Antibody Fv variants against a SiaC family protein

A loop tyrosine stood out among the many acidic residues at the binding site on the target, a SiaC family regulatory phosphoprotein domain-containing protein from Bacteroidota. In the starting antibody Fv, VL met this tyrosine, while VH lay mainly along a glutamate-rich helix.

Target sequence: MSMKSLIIDSTANSPKILFDPDTSSFEISGESRPENASVFYKPVMDWIKELETFFTEQDMPVNSPFIFKFRFEYFNSTSAKFILDFCKKLGRLHSLGHPIVVHWHYEEDDEDMLEVGQEMSRMSKFPFELVREAVG

Starting Fv: VH: QVQLVQSGAEVKKPGASVKVSCKASGYIFTDKSMHWVRQAPGQGLEWMGRIGQDPSYDKYAPRLQDRVTMTRDTSTSTVYMELSSLRSEDTAVYYCARFGPALFGGKDYWGQGTTVTVSS VL: DVVMTQSPLSLPVTLGQPASISCKSSQSLLNKKNVQLLNWFQQRPGQSPRRLIYEASNRASGVPDRFSGSGSGTDFTLKISRVEAEDVGVYYCMQSLQFPYTFGQGTRLEIK

Modelled complex:
């Protein structure tokens, strides 16, 4: 019944992953420019596939939202492919009526990250909450 | 398909104002900033400013900030650049440009340019 | 304002040969997130500019792989591995670290 946790510590070049169903925490944060993006994101993509299975095998409705928080400082184009694929899977779950919510965080002086979040939402075909954070 | 179409050429006298339009299509207009860049005949490029998604992101080149105003009309998906107190050195081609983020490979789009000639 | 200085200002090149353009900034273009905010633009005769390189070394979408950018801090280079006739035009570097954004003077590339 319960989803497995996925916890990955950040490095200078790769983000922190904290997907912990027991505490209802779903967060990706930091920088993403890993030397091999497919290797880094493999466990992340496997985890979202297991989430899709979790929702299809539920005996009872899931009432509490799964709030995914994205707090990127930076990510490169190869990381962007995997982040988009992850968000598209969230969008499919949302379109099926599951309680998926995305909070896309950006620093107030980072209009580029704001624009990226808007495009991620558009391409994933469901609305994100765009969360403006003060600098300082 | 992203497309930026600018208004036609203008001939102005010194001291007048000019307002150049840039109509955007193929994306959600309110989600994107727009830059203005000008180029005097035979000269290089000069960045004039940026109108952002909201006014907190608007920036003007300090050299021009007393004379330039950038506005947006979301109902027509159009950005305007107005330059007042025109001088002969303001004779240039004026471009609007949308700079793309890394997610989309850094691709940008430019308007076709609007020639503004300031002469007595 | 950050001053951007290109060299050379005129670059005659034999068709099929490499070309190299230097751009120097009056201050480091590295931002807080360790990104080099240096761009390269191409303007063909009679056309609008187009971006070739962003973040010092990343080719913009649709730009041929014969174009490459390198450098860091204050020193940057655009290279064309094999010049083609369509590469004629003026090349500009531009810093996007701080306002106002500023361009180099331009480098005119011509086929000899």
């Amino acid at each position: 019944m319960s989803m497995k946790s996925l916890i990955i510590d950040s490095t200078a070049n790769s983000p922190k992953i904290l997907f912990d169903p027991d505490t209802s925490s779903f967060e990706i944060s930091g920088e993403s420019r890993p030397e091999n993006a497919s290797v880094f994101y493999k466990p992340v993509m496997d985890w979202i596939k297991e989430l899709e299975t979790f929702f299809t095998e539920q005996d009872m409705p899931v009432n509490s939202p799964f709030i995914f928080k994205f707090r990127f400082e930076y990510f490169n184009s190869t990381s962007a492919k995997f982040i988009l694929d992850f968000c598209k899977k969230l969008g499919r779950l949302h379109s099926l009526g599951h309680p998926i919510v995305v909070h896309w965080h950006y620093e107030e002086d980072d209009e580029d990250m704001l624009e990226v979040g808007q495009e991620m939402s558009r391409m994933s075909k469901f609305p994100f909450e765009l969360v403006r954070e003060a600098v300082g | 398909q992203v497309q930026l179409v600018q208004s036609g050429a203008e001939v102005k006298k010194p001291g007048a104002s000019v307002k150049v339009s840039c109509k955007a299509s193929g994306y959600i207009f309110t989600d994107k900033s727009m830059h203005w860049v000008r180029q005097a005949p035979g000269q290089g490029l000069e960045w004039m400013g940026r109108i952002g998604q909201d006014p907190s992101y608007d920036k003007y080149a300090p050299r021009l900030q007393d004379r330039v105003t950038m506005t947006r009309d979301t109902s027509t998906s159009t950005v305007y650049m107005e330059l007042s107190s025109l001088r002969s050195e303001d004779t240039a081609v004026y471009y609007c440009a949308r700079f793309g983020p890394a997610l989309f490979g850094g691709k940008d789009y430019w308007g076709q340019g609007t020639t503004v000639t300031v002469s007595s | 304002d950050v001053v951007m200085t290109q060299s050379p200002l005129s670059l005659p090149v034999t068709l099929g040969q490499p070309a190299s353009i230097s751009c120097k900034s009056s201050q480091s273009l590295l931002n807080k997130k360790n990104v080099q905010l240096l761009n390269w633009f191409q303007q063909r005769p009679g056309q609008s500019p187009r971006r070739l390189i962003y973040e010092a070394s990343n080719r913009a979408s649709g730009v041929p792989d014969r174009f490459s950018g390198s450098g860091s801090g204050t020193d940057f280079t655009l290279k064309i591995s094999r010049v083609e006739a369509e590469d004629v035009g003026v090349y500009y570097c531009m810093q996007s670290l701080q306002f106002p954004y500023t361009f180099g003077q331009g480098t005119r590339l011509e086929i000899k």

All structures and binding effects here were computed and would need confirming by experiment. Numbering is sequential along each chain. Binder residues carry the prefix VH or VL, and unprefixed residues belong to the target. Each candidate was made from, and compared with, the parent sequence, meaning the best design up to that point.

1. VH P101G removed a CDR-H3 proline that rested against V116 on the target helix. In terms of predicted binding, it was neither a gain nor a loss, and the parent sequence was kept. The glycine made no lasting contact, and VH F104 lost its contact with M123. These small nonpolar contacts apparently contributed little in this setting.

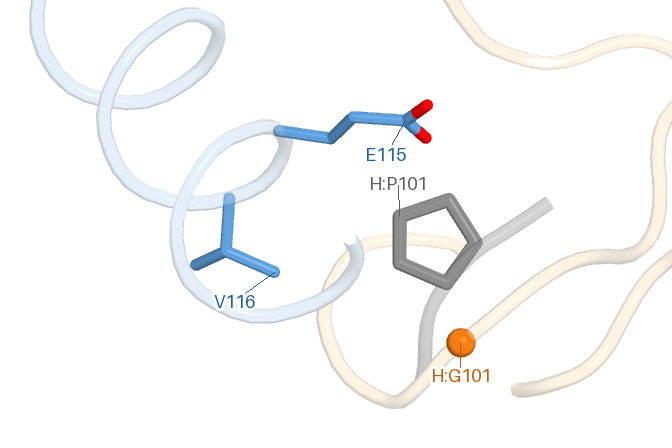
VH P101G is shown near target E115 and V116, with the old side chain in gray, the new residue in orange and the target residues in blue. The close-ups each come from a single predicted structure, whose polar contacts are dashed; the text counts only contacts that most of the models share.

2. VH Q53P replaced a CDR-H2 glutamine that lay against L114 and hydrogen-bonded to Q118 through its side chain and to E111 through its backbone. The substitution rendered the modelled binder far less sticky toward the target and was dropped. The Fv could no longer be placed reliably. Proline lacks both a backbone NH and a polar side chain, and it restricts loop shape, so it probably could not sustain the glutamine's hydrogen bonding.

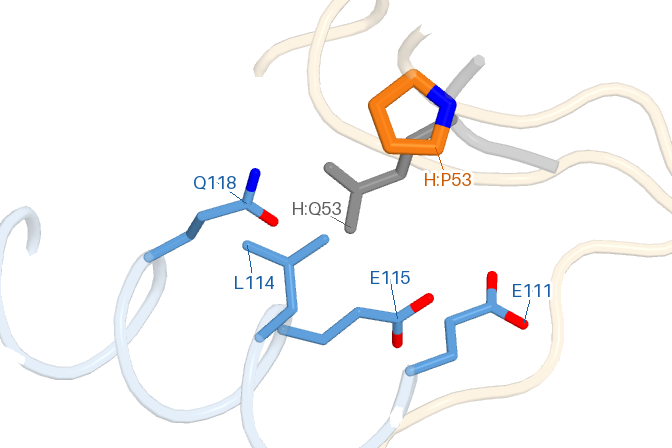
VH Q53P is shown with target E111, L114, E115 and Q118.

3. VH Y57W was paired with VH F99W. The CDR-H2 tyrosine had hydrogen-bonded to the E108 backbone and leaned on E111 and L114, while the CDR-H3 phenylalanine had no persistent target contact. According to the structural model, the pair left binding essentially unaffected, and neither substitution was kept. VH W57 spread across E108, D109, D110, E111 and L114 without the hydrogen bond, VH W99 grazed E115, and VL K32 gained a salt bridge to D109. Broader contact may simply have offset the lost bond.

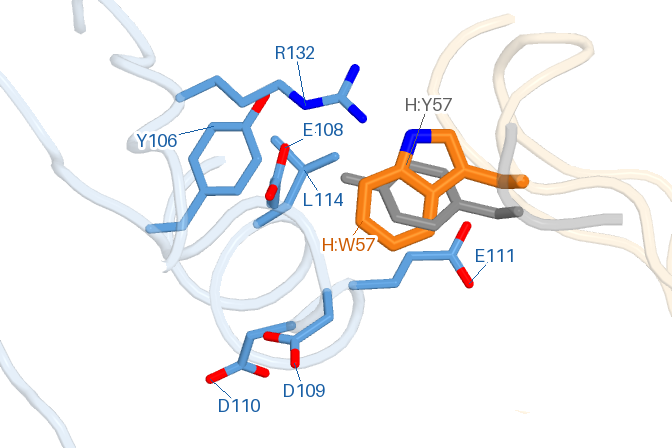
VH Y57W is shown with target residues including E108, D109, D110, E111 and L114.

4. VH S33D changed a CDR-H1 serine whose backbone and hydroxyl both hydrogen-bonded to E115. The candidate was predicted to be strongly affinity-lowering and was discarded. No dependable bound arrangement emerged. The likely cause was that a small hydrogen-bond donor had become a carboxylate, which would repel E115 and nearby E111.

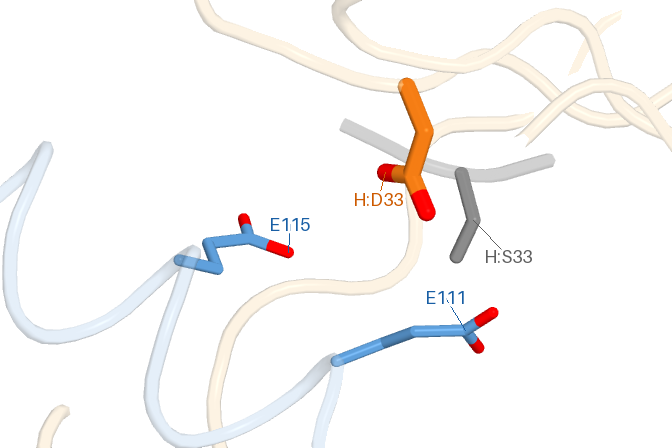
VH S33D is shown beside target E111 and E115.

5. VH F29S in CDR-H1 and VL L37A in CDR-L1 shrank hydrophobic residues that had no regular contact with the target. For this binder, the pair helped predicted binding, and the candidate became the parent sequence. Neither new residue engaged the target, but VH K32 now lay against Q118, VH Y57 against E108 and VH L103 against F75. The smaller side chains may have let the loops settle differently, though the gain could not be assigned to either substitution alone.

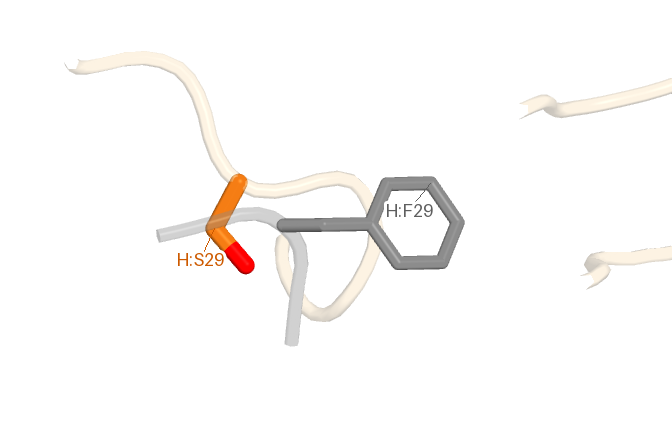
VH F29S is shown with no target residue close enough to be drawn.

6. VL V35I enlarged a CDR-L1 valine that sat against Y74, the target's loop tyrosine. In terms of computed binding, this was a step backward from the parent sequence, so the valine stayed. Isoleucine still touched Y74, but VL K33 lost its contact with that residue, and VH Y27 lost its contact with R122. The extra carbon may have crowded the tyrosine and shifted how the Fv sat.

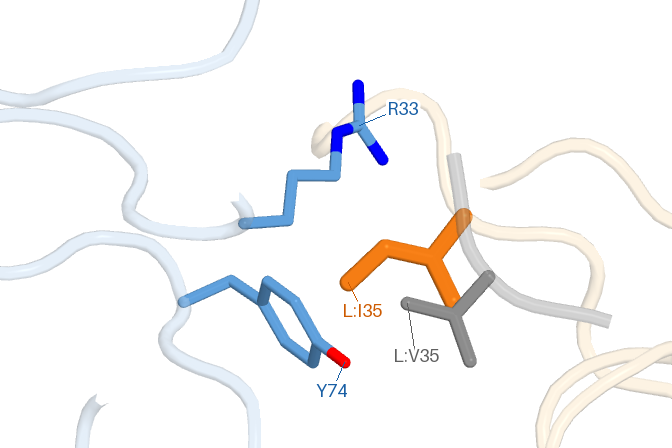
VL V35I is shown with target R33 and Y74.

7. VH Y27F came with VL V35L. The CDR-H1 tyrosine had lain along R122 and hydrogen-bonded to it, and the valine had touched Y74. Together the substitutions made the binder less sticky in the prediction, and they were set aside. VH F27, lacking the hydroxyl, only brushed R122, while VL L35 remained on Y74. VL K32 gained a salt bridge to E107, but VH Y57 came away from D109 and VL K33 again came away from Y74. That repeated loss suggested limited room at VL position 35, although the missing hydrogen bond could also have mattered.

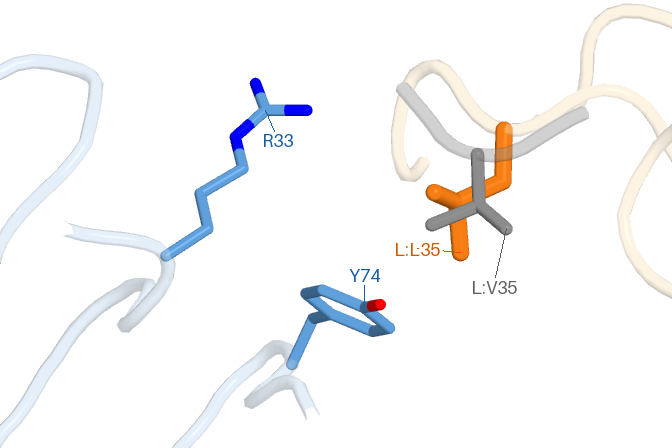
VL V35L is shown with target R33 and Y74.

8. VH L103G and VL N34G removed a CDR-H3 leucine that nestled against F75, A80 and V116, and a CDR-L1 asparagine whose backbone hydrogen-bonded to R33. According to the model, binding was about unchanged, and the parent sequence stood. VH G103 only skimmed F75, S77 and A80, VH F104 gained contact with V116, and VL G34 kept the backbone bond. The neighbouring phenylalanine may have partly made up for the missing leucine.

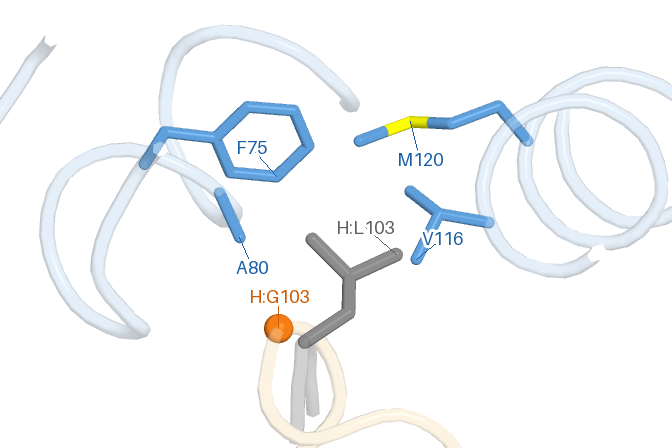
VH L103G is shown with target F75, A80, V116 and M120.

9. VH Y57M was combined with VH L103I. The tyrosine had bonded to the E108 backbone and covered E108, D109, E111 and L114, and the leucine had touched F75, A80 and V116. The candidate was computed to be affinity-preserving and was not carried forward. VH M57 retained only E111 and L114, and VH I103 met F75, N76 and V116. Elsewhere, VH R50 settled against E111, VH F104 reached V116, and VL K32 formed a salt bridge with E107. Both positions seemed to accept other hydrophobic shapes, unless opposing effects cancelled.

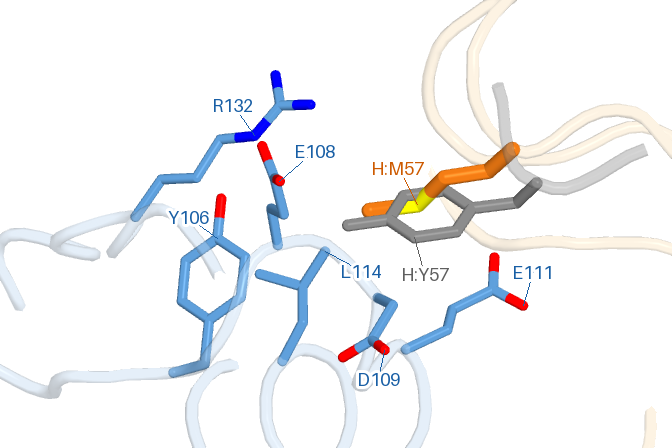
VH Y57M is shown with target residues including E108, D109, E111 and L114.

10. VL E55I replaced a CDR-L2 glutamate that made only glancing contact with Y74 in this parent sequence. The substitution was predicted to hinder binding and was rejected. Isoleucine touched Y74 just as lightly. VH S33 gained a hydrogen bond to E111 and VH F104 reached V116, but VH Y57 no longer rested on E108 or D109, nor VL K33 on Y74. Local contacts did not clearly explain the result. The glutamate had hydrogen-bonded to Y74 in the starting Fv, however, so losing that ability may have been costly.

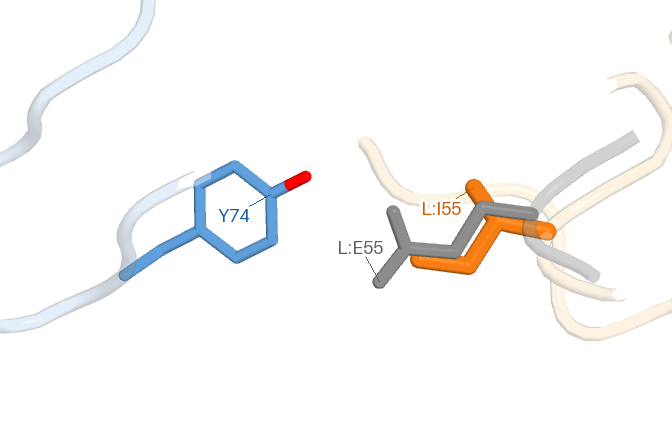
VL E55I is shown beside target Y74.

11. VH K32R and VH Q53R placed arginines opposite the target helix. The CDR-H1 lysine had rested on Q118, and the glutamine had touched L114 while hydrogen-bonding to E111 and Q118. In terms of predicted binding, the pair was a large step backward and was not kept. VH R32 lay against Q118, hydrogen-bonded to it and formed a salt bridge with E119, and VL K32 paired with E107. However, VH R53 kept only the L114 contact, and VH Y57 no longer rested on E108 or D109. Loss of the glutamine's hydrogen bonds was a plausible cause, consistent with candidate 2, but neither arginine was tested alone.

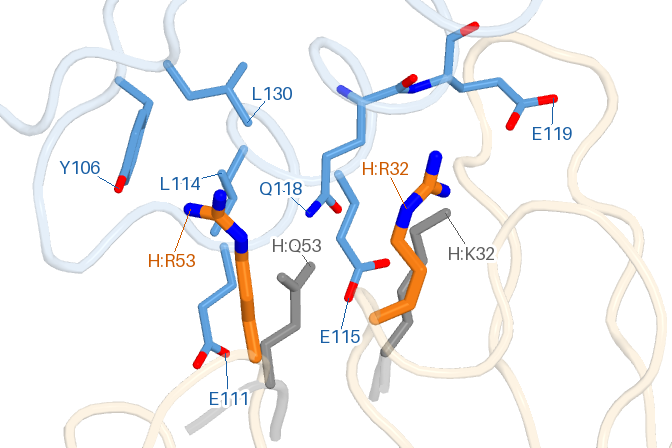
VH Q53R and VH K32R are shown with target residues including E111, L114, E115, Q118 and E119.

12. VH L103Q put a polar amide where the leucine had contacted F75, A80 and V116. It rendered the modelled binder far stickier toward the target, and the candidate became the parent sequence. The glutamine stayed against F75 and V116 and added a hydrogen bond to the F75 backbone, while VH F104 gained contact with V116. Its methylene groups probably preserved the nonpolar fit while its amide satisfied a backbone group in the target loop. Leucine, isoleucine and glycine had no side-chain group able to do that.

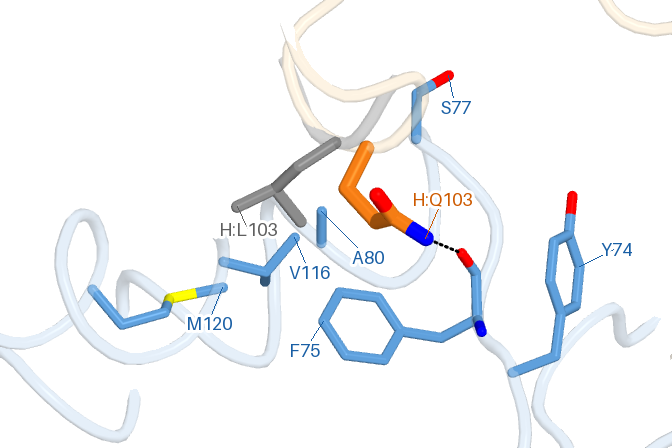
VH L103Q is shown with target Y74, F75, S77, A80, V116 and M120.

13. VL E55L changed the CDR-L2 glutamate, which in the new parent sequence both lay against Y74 and hydrogen-bonded to it. According to the structural model, the substitution decreased binding, so the glutamate was retained. Leucine scarcely reached Y74, although VH Y57 gained contact with L114 and VL K33 bonded to the E73 backbone. Together with candidate 10, this suggested that the tyrosine was better served here by a hydrogen-bond acceptor than by an aliphatic side chain.

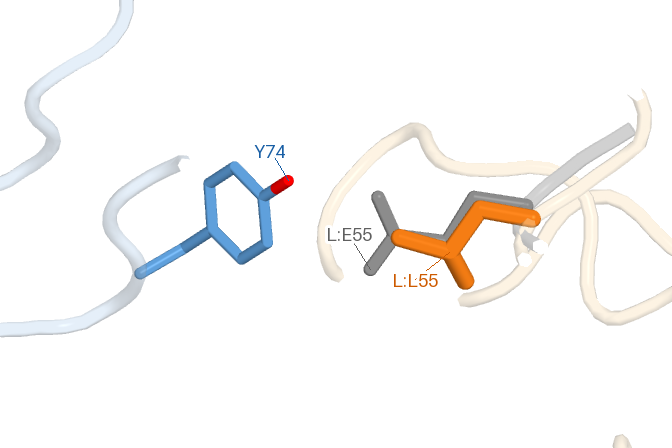
VL E55L is shown beside target Y74.

14. VL K33H replaced a CDR-L1 lysine that formed a salt bridge with D110, ran alongside Y74 and hydrogen-bonded to R33 through its own backbone. The candidate was predicted to be affinity-preserving, and the parent sequence remained. Histidine gave up the salt bridge but kept the backbone bond, hydrogen-bonded to E31 and sat against E31, E73 and Y74. VL N34 lost its bond to R33, and VH K32 and VH Q53 no longer rested on E115 and E111, respectively. The new contacts apparently balanced these losses.

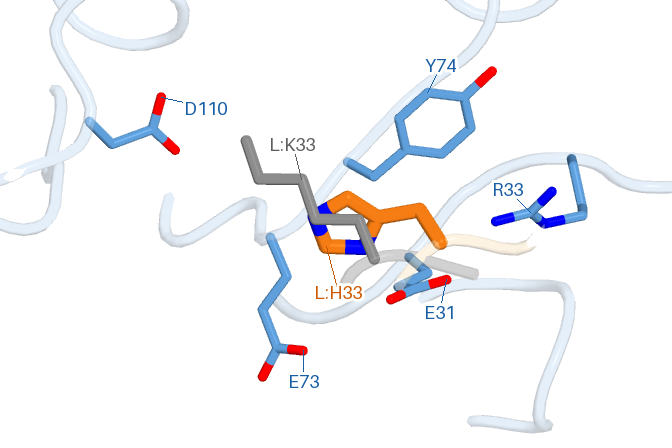
VL K33H is shown with target E31, R33, E73, Y74 and D110.

15. VL N34G, this time alone, removed the side chain of the asparagine whose backbone bonded to R33. For this binder, the substitution was binding-neutral in the prediction and was not adopted. Glycine made the same backbone bond, as in candidate 8, which probably explained why the side chain was dispensable.

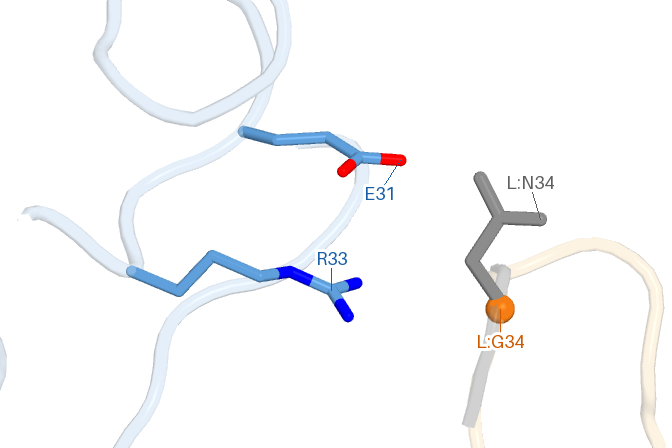
VL N34G is shown with target E31 and R33.

The best design overall was candidate 12, which carried VH F29S, VH L103Q and VL L37A. Its predicted binding was far better than that of the starting Fv, and its interface was modelled with confidence.

Final Fv: VH: QVQLVQSGAEVKKPGASVKVSCKASGYISTDKSMHWVRQAPGQGLEWMGRIGQDPSYDKYAPRLQDRVTMTRDTSTSTVYMELSSLRSEDTAVYYCARFGPAQFGGKDYWGQGTTVTVSS VL: DVVMTQSPLSLPVTLGQPASISCKSSQSLLNKKNVQALNWFQQRPGQSPRRLIYEASNRASGVPDRFSGSGSGTDFTLKISRVEAEDVGVYYCMQSLQFPYTFGQGTRLEIK

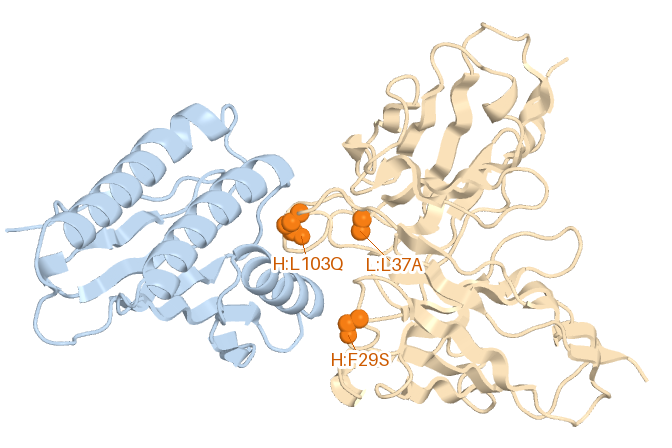
The whole final complex is shown with the target in pale blue, the binder in pale orange and the side chains from VH F29S, VH L103Q and VL L37A as orange spheres.

Near F75 and V116, the predictions favored a side chain that combined nonpolar contact with a hydrogen bond to the target backbone, as VH Q103 did. Beside it, the aromatic VH F104 covered V116, E119, M120 and M123. Along the acidic helix they favored neutral hydrogen-bonding residues: glutamine at VH 53, spanning E111, L114 and Q118, and serine over aspartate at VH 33. VH Y27 lay against R122, while basic VH R50, VL K32 and VL K33 paired with E111, D109 and D110, respectively. Around Y74, the predictions preferred a compact valine at VL 35 and a hydrogen-bond-accepting glutamate at VL 55. Away from direct contact, they favored small residues at VH 29 and VL 37, tested only together.

VH 57, VH 101, VL 33 and VL 34 tolerated the replacements tried, without predicted gain. The predictions argued against negative charge facing E115, proline at VH 53, paired arginines at VH 32 and VH 53, larger aliphatic residues at VL 35, and aliphatic replacements for VL E55.